# A helical minibinder against a STAS domain

The starting design was an 80-residue minibinder that laid two helices against a STAS domain-containing protein from *Methanocorpusculum*. All structures and changes in binding were computed, not measured.

Target sequence: MKISKTVTDSKLILELDGKLDTRSAPEFRRCAESSLDGISAITLNFAKLTYMSSVGLSIILTMKKKLGPAGTLHIINAHGLVREVFEISGFDDLLVKE

Starting binder: SERERRERARRTLEYLRALLDILEFIINLIREVGPDSEEMRELRRAVYRRVRRRFRRFEGADTGLDEEKERIREALRLLQ

Predicted starting complex, target first:
């Protein structure tokens, strides 16, 4: 899995390319655990993400918790099975509608 | 064709495994947080309903994958 990171002012954008599963989760977790000092908004771009297991969902929820109630986290371009993971689990409020 | 049948079987297996992964995640979350909160009871019911609705399409089909289907049935019983 490939991660592209962009930081602009207080906004962090991560684009995930490939599959987010137990094998690739450590790389994503390290990005999530890298300092969020000065970050108030996270965008996860899932346009190239073809699979996500629950370990990925756990990491996303941890990122959201670290931002606190004043911060924002949303996901753009989730599709297919990845989108269904959010819908079934009840975390589809993180998904930006088209 | 044989190639098309294998491709459908692979996609179905991946889908059923994704359903099971979500079920196991939610079961674990409820155990960690505690099953008695109204939030966790609502989550349990919602996830049960959403997975059962999606899984129903595969129960009457002769798709094979009986082991995966049985694991999903067991996980759904735990949410019941």
């Amino acid at each position: 899995m490939k991660i592209s990171k962009t930081v602009t002012d207080s906004k962090l954008i991560l684009e995930l390319d490939g599959k987010l599963d137990t094998r690739s989760a450590p790389e994503f977790r390290r990005c999530a655990e890298s300092s969020l000092d000065g970050i108030s908004a996270i965008t996860l771009n899932f346009a190239k993400l073809t699979y996500m297991s629950s370990v990925g969902l756990s990491i996303i929820l941890t990122m959201k918790k670290k931002l606190g109630p004043a911060g924002t986290l949303h996901i753009i371009n989730a599709h297919g099975l990845v989108r269904e993971v959010f819908e079934i689990s009840g975390f589809d409020d993180l998904l930006v509608k088209e | 064709s044989e190639r098309e049948r294998r491709e459908r079987a692979r996609r179905t297996l991946e889908y059923l495994r994704a359903l099971l992964d979500i079920l196991e995640f939610i079961i674990n979350l409820i155990r960690e947080v505690g099953p008695d909160s109204e939030e966790m009871r609502e989550l349990r019911r919602a996830v049960y309903r959403r997975v059962r609705r999606r899984f129903r399409r595969f129960e009457g089909a002769d798709t094979g994958l009986d082991e995966e289907k049985e694991r999903i049935r067991e996980a759904l019983r735990l949410l019941q």

On binder helix 1, Glu14, Tyr15 and Ala18 gathered around target Leu81, and Tyr15 hydrogen-bonded to target Glu84. Binder Asp21 hydrogen-bonded to the backbone and side chain of target Ser54. Binder Ile22 rested on target Val85 and Ile88, and binder Phe25 on target Ser54 and Leu57. From helix 2, Arg50 hydrogen-bonded to the backbone of target Ile88, while Arg54 formed salt bridges with target Glu84 and Glu87. This design was the first baseline.

## Around target Ile88

The prediction was that Tyr15Phe/Leu19Gln/Ile22Leu greatly weakened binding. No reliable pose emerged. Losing the tyrosine hydroxyl and altering two side chains beside target Ile88 may both have mattered.

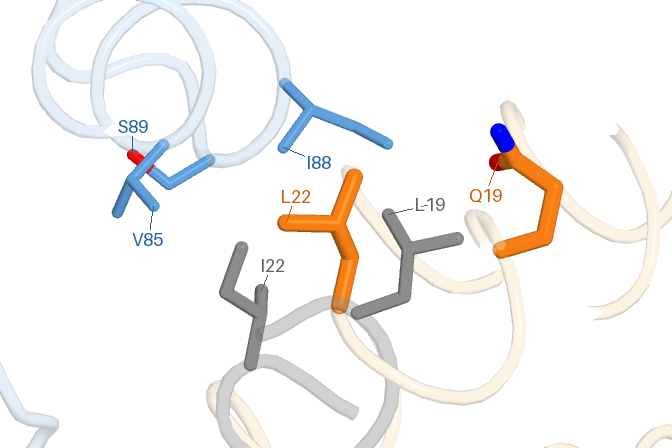
Ile22Leu and Leu19Gln near target Val85, Ile88 and Ser89, with old side chains gray, new ones orange and target residues blue. Here and below, any dashes link polar atoms that lie close in one sampled model; the discussion ignores those that don't recur across predictions.

The binder next received Leu19Trp/Arg50Met/Arg54Lys, and the predicted outcome was a steep decline. Its placement was uncertain, but methionine could not supply arginine's hydrogen bond, and tryptophan may have crowded target Ile88.

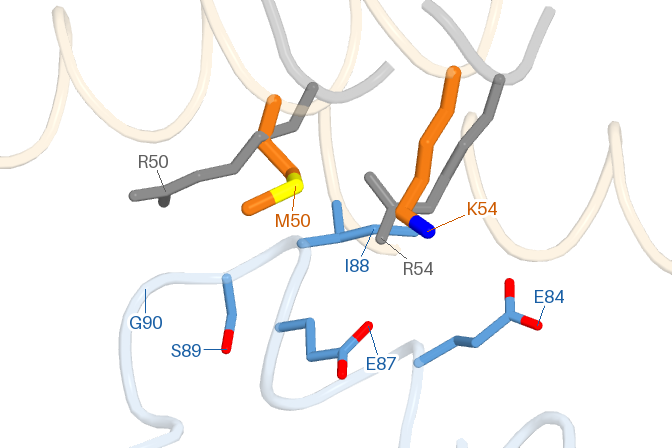
Arg54Lys and Arg50Met near target Glu84, Glu87 and Ile88.

With Asp21Gln/Arg50Lys, predicted binding suffered badly. The pose was unresolved. Both side chains stayed polar, suggesting that the hydrogen bonds to target Ser54 or Ile88 needed a particular geometry or charge.

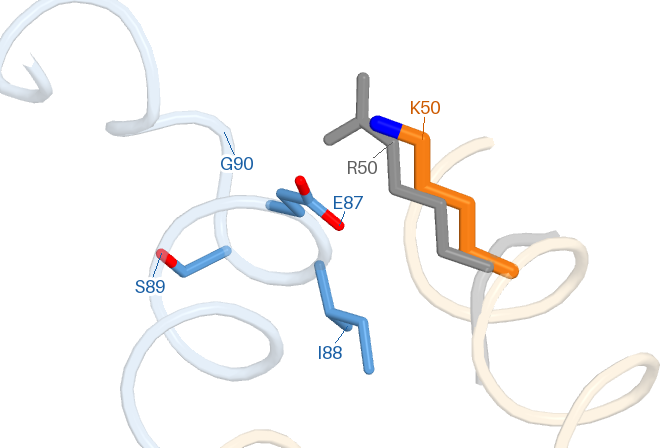
Arg50Lys beside target Glu87 through Gly90.

Ile22Val/Glu42Arg was predicted to leave binding about the same, and the baseline stayed. The smaller valine kept isoleucine's contacts with target Val85 and Ile88 and added Ser89. Binder position 42 made no lasting contact in either form.

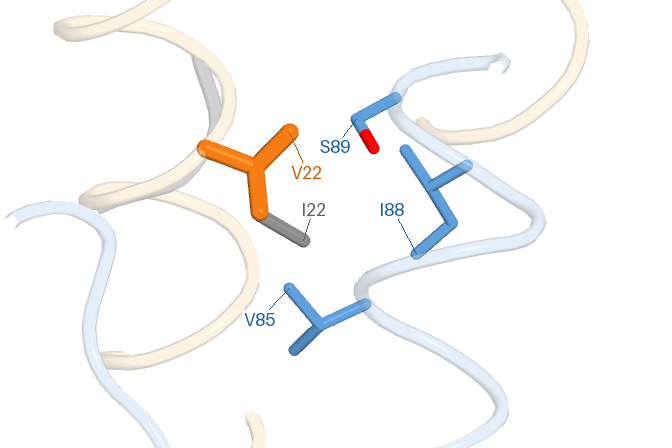
Ile22Val against target Val85, Ile88 and Ser89.

## Helix 1, from target Leu81 to Ser54

Another design carried Tyr15Glu/Leu65Asn, and the computed result was a large decline. No dependable pose was found. Glutamate removed the ring lying on target Leu81 and may have repelled target Glu84; binder Leu65, in a loop, had made no steady contact.

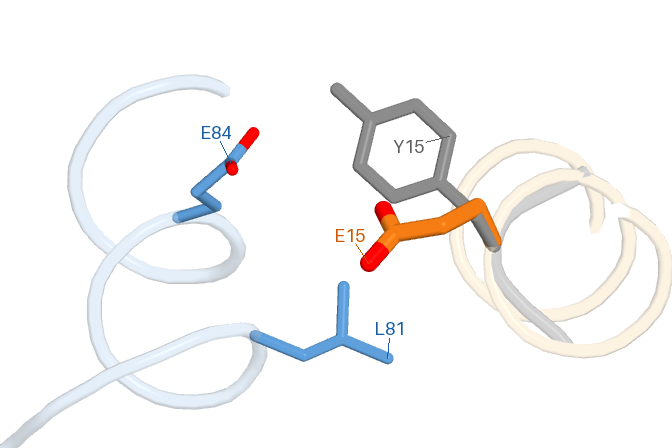
Tyr15Glu laid onto the earlier design's pose, near target Leu81 and Glu84.

As for Ile22His/Phe25Leu/Arg50Ile, modelled binding fell sharply. The binder could not be placed reliably. Possible causes included a polar ring facing target Val85, less bulk against target Leu57, and loss of the hydrogen bond to target Ile88.

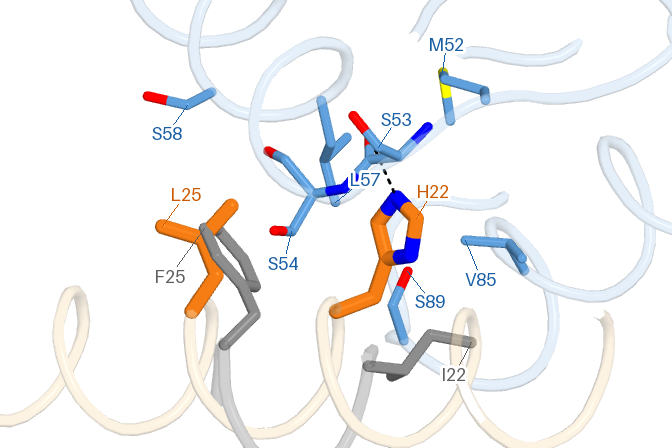
Ile22His and Phe25Leu near target Ser54, Leu57 and Val85.

The expectation for Tyr15Lys/Ala18Leu was essentially unchanged binding, and neither substitution was kept from this design. Lysine traded tyrosine's contacts for a salt bridge with target Glu84, while leucine reached beyond target Leu81 to Tyr51 and Val85. Binder Ile22 and Phe25 gained packing, but Arg50 lost its hydrogen bond. Gains and losses may have cancelled.

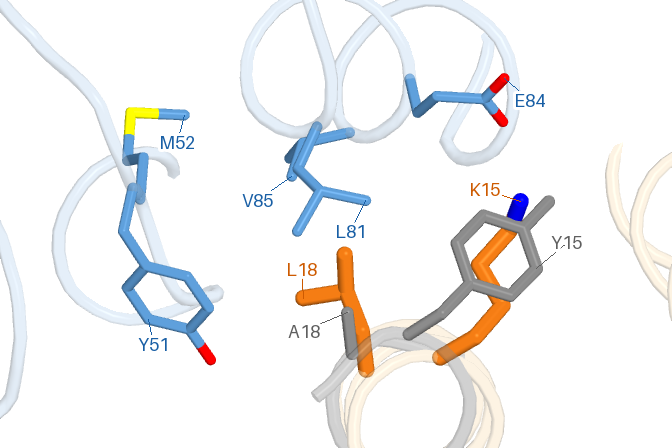
Ala18Leu and Tyr15Lys among target Tyr51, Leu81, Glu84 and Val85.

The binder was changed by Glu14Gln/Phe25Gly/Arg50Leu. The predicted outcome was far weaker binding, without a trustworthy pose. Glycine left no side chain to cover target Leu57, and leucine lacked arginine's hydrogen-bonding group, though neither effect was isolated.

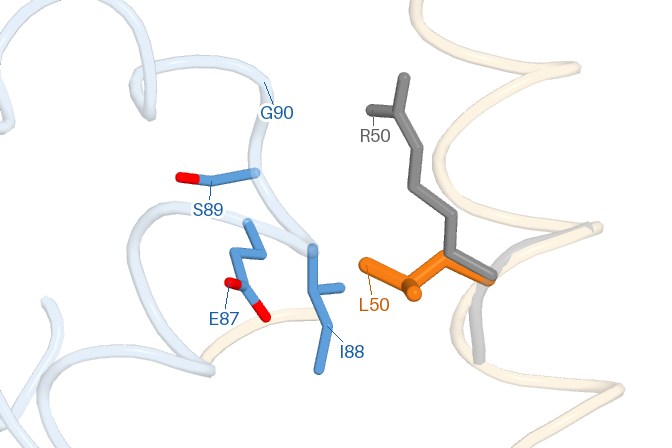
Arg50Leu laid onto the earlier design's pose, beside target Glu87 through Gly90.

With Ala18Tyr/Asp21Ile/Val47Phe, computed binding suffered greatly. Tyrosine still met target Leu81, and phenylalanine pressed on target Ile88 and Ser89, which valine had only grazed. However, isoleucine gave up the hydrogen bonds to target Ser54, the pose shifted, and binder Tyr15 lost its bond to target Glu84. The added bulk apparently could not compensate.

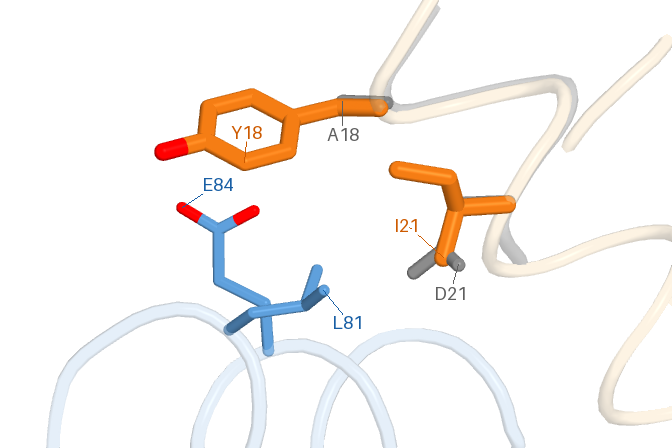
Ala18Tyr and Asp21Ile near target Leu81 and Glu84, with the old binder laid onto the new pose.

Ala18Leu/Glu68Ile was predicted to strengthen binding and became the baseline. Where alanine had touched only target Leu81, leucine also covered Tyr51 and Val85. Binder Phe25 gained target Ser58, and binder Ile26 and Val47 settled on target Ser89, although the Arg50 hydrogen bond and the salt bridge to target Glu87 were lost. Binder position 68 made no steady contact, so leucine's hydrophobic packing was the likelier, though unproven, cause.

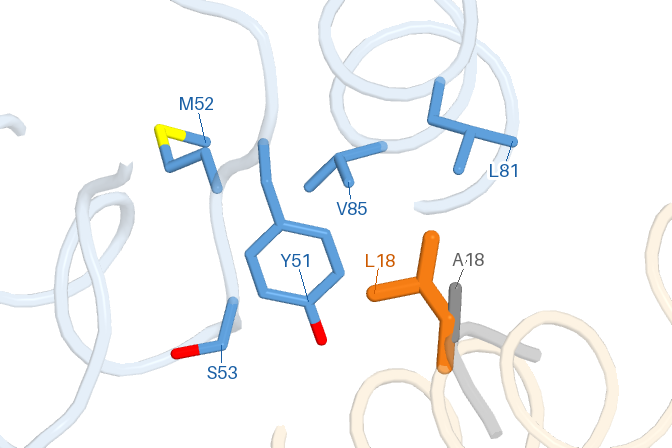
Ala18Leu among target Tyr51, Leu81 and Val85.

## The surface between target Ser54 and Phe91

This baseline received Leu18Val/Phe25Asn/Val47Asp, and the modelled outcome was a severe decline. No pose was convincing. The substitutions shortened one hydrophobic side chain and made two others polar, probably undermining packing, including that on target Leu57 and Leu61.

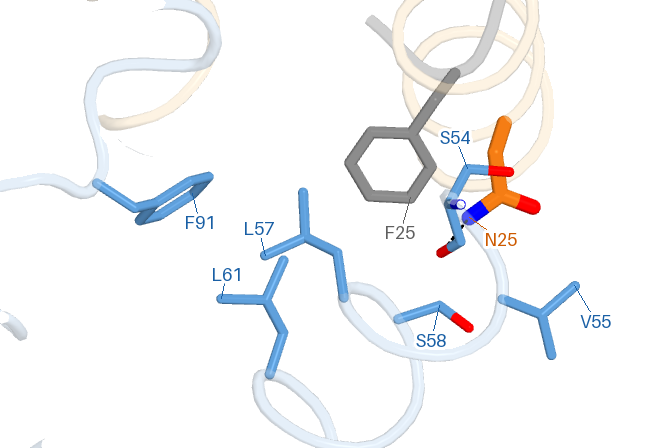
Phe25Asn near target Ser54, Leu57, Ser58 and Leu61.

In the case of Leu19Ile/Ile22Ser/Arg54Ile, predicted binding dropped steeply. Binder position 19 still only brushed target Ile88, but serine lost target Val85, and the salt bridge to target Glu84 disappeared. A new bridge from binder Arg50 to target Asp92 was seemingly not enough.

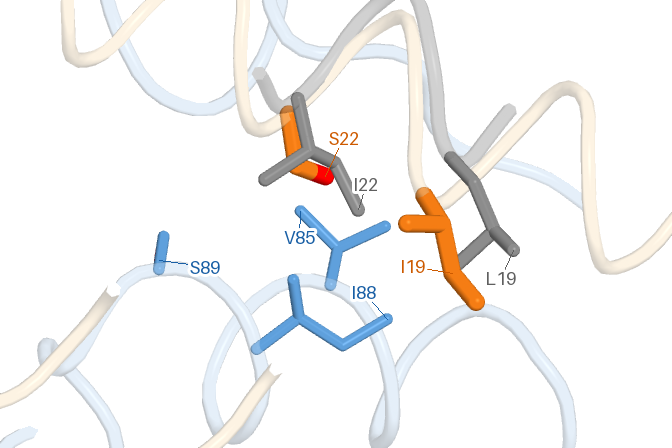
Ile22Ser and Leu19Ile beside target Val85, Ile88 and Ser89.

The prediction for Asp21Val/Ile22Gln/Arg54Met was much weaker binding. Valine and methionine made no lasting contacts where their predecessors had held target Ser54 and Glu84, and glutamine kept only target Ile88. The pose shifted, as might follow from releasing two polar anchors.

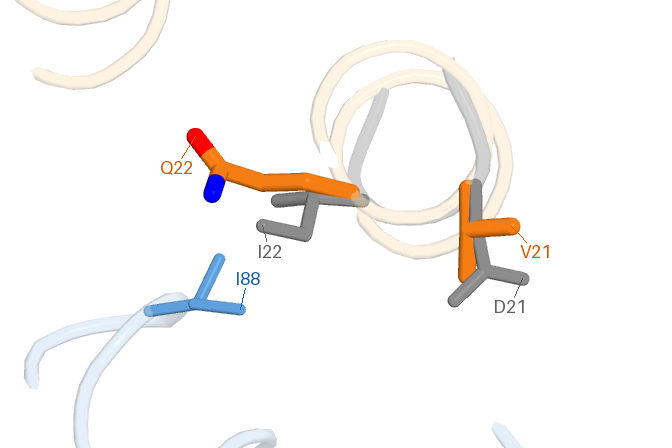
Ile22Gln and Asp21Val with target Ile88, the old binder laid onto the new pose.

Next came Ile22Val/Leu29Tyr/Ala46Ile. The computed outcome was an improvement, and all three were carried into the baseline. Valine exchanged target Val85 for Ser89 while keeping Ile88, tyrosine extended from target Phe91 to Leu61, and isoleucine newly grazed target Gly90. Binder Leu43 also met target Phe91, and binder Arg50 paired with target Asp92. Since Ile22Val had appeared in a neutral design earlier, the tyrosine's wider coverage was a plausible contributor, but it was never tested alone.

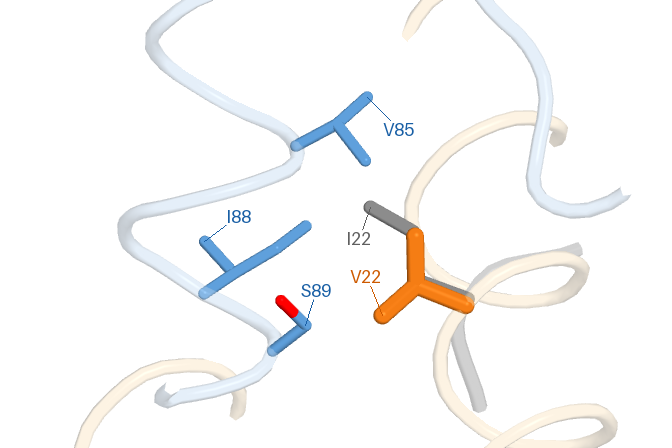
Ile22Val beside target Val85, Ile88 and Ser89.

## Target Glu84, Ser54 and their neighbors

With Leu19Asn/Arg54Phe, predicted binding suffered. Asparagine kept leucine's contact with target Ile88, but phenylalanine could not form the salt bridge to target Glu84, and binder Tyr15 lost its hydrogen bond there too. That acidic side chain appeared to need polar partners.

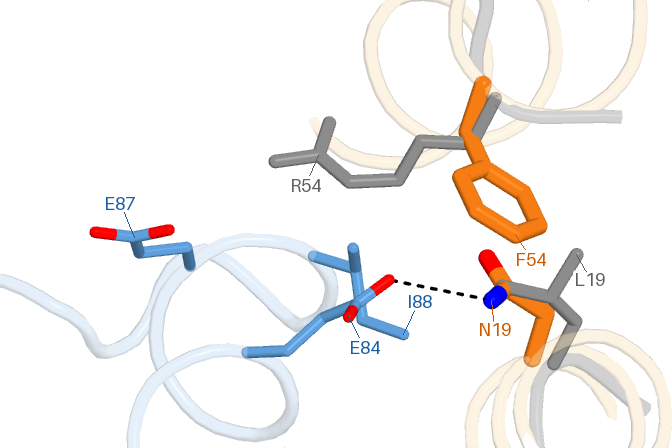
Arg54Phe and Leu19Asn near target Glu84, Glu87 and Ile88.

Arg10Glu/Leu19Val/Glu70Arg was expected to leave binding about the same and was not adopted. Valine lay on target Ile88 as leucine had, and neither charge reversal involved a steady target contact.

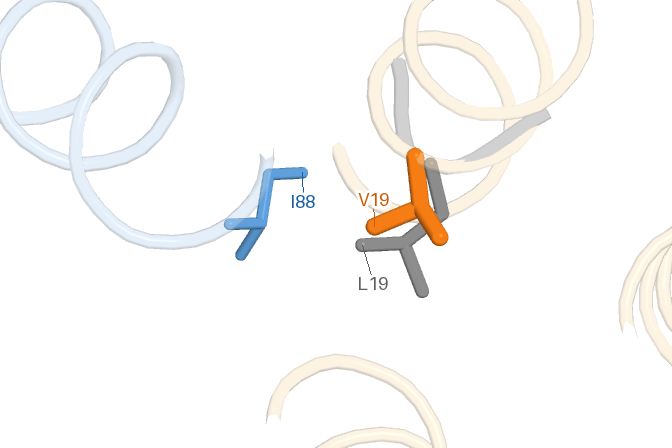
Leu19Val against target Ile88.

The binder was given Asp21Met/Phe25Leu, and the predicted result was a large decline. Methionine touched target Ser53 and Ser54 but made none of aspartate's hydrogen bonds. Leucine retained target Ser54 and Leu57 but fell short of Ser58 and Leu61, which the ring had reached. Either loss could have been responsible.

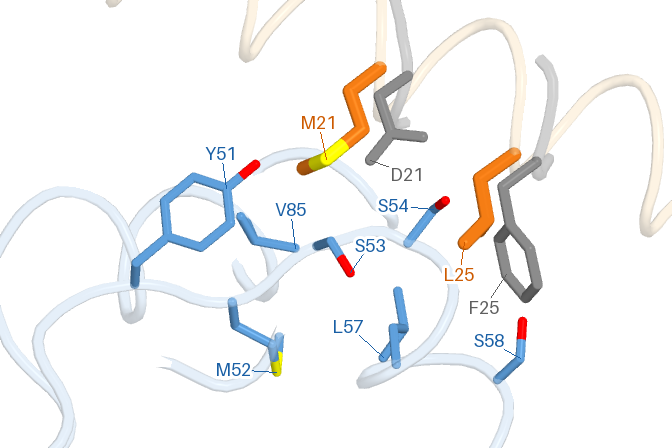
Phe25Leu and Asp21Met near target Ser53, Ser54, Leu57 and Ser58.

As for Tyr15His/Val47Pro, modelled binding weakened greatly. Histidine preserved the contact with target Leu81 and the hydrogen bond to target Glu84. Proline lost target Ser89 and may have distorted helix 2, since binder Arg54 also let go of target Glu84. A new salt bridge from binder Glu39 to target Lys65 did not make up the difference.

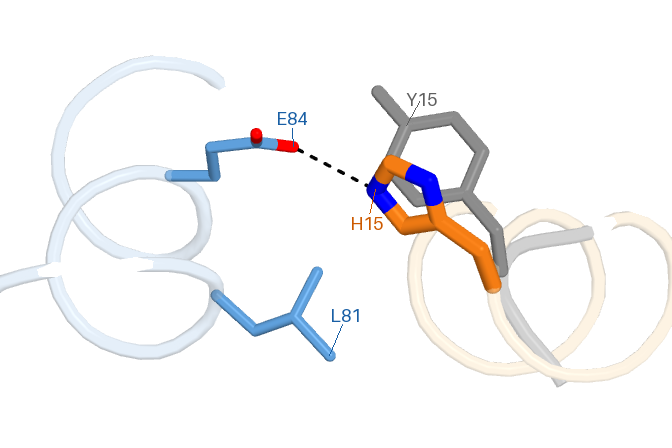
Tyr15His beside target Leu81 and Glu84.

## The whole interface

The best design carried Ala18Leu/Ile22Val/Leu29Tyr/Ala46Ile/Glu68Ile. It was predicted to bind far better than the start, through a confidently modelled interface.

Final binder: SERERRERARRTLEYLRLLLDVLEFIINYIREVGPDSEEMRELRRIVYRRVRRRFRRFEGADTGLDEIKERIREALRLLQ

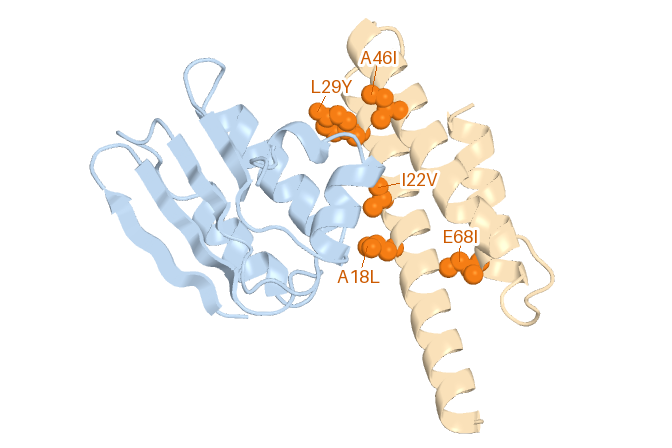
The final complex, with the target pale blue, the binder pale orange and side chains differing from the start as orange spheres.

The predictions favored a hydrophobic stripe along binder helix 1: leucine at 18 against target Tyr51, Leu81 and Val85; valine or isoleucine at 22 against target Ile88; phenylalanine at 25 over target Leu57 and Leu61; and tyrosine at 29 reaching target Leu61 and Phe91. Binder Ile26, Leu43 and Val47 extended this packing across target Ser89 to Phe91, and position 19 accepted leucine or valine.

Around that stripe, they favored specific polar partners: binder Asp21 for target Ser54, binder Tyr15 and Arg54 for target Glu84, and binder Arg50 for target Asp92 and the Glu87 backbone. Designs scored poorly when they replaced Asp21 or either arginine, shrank Phe25, made position 22 polar, or put proline in helix 2. Because these substitutions came in combinations, each individual warning remained an inference.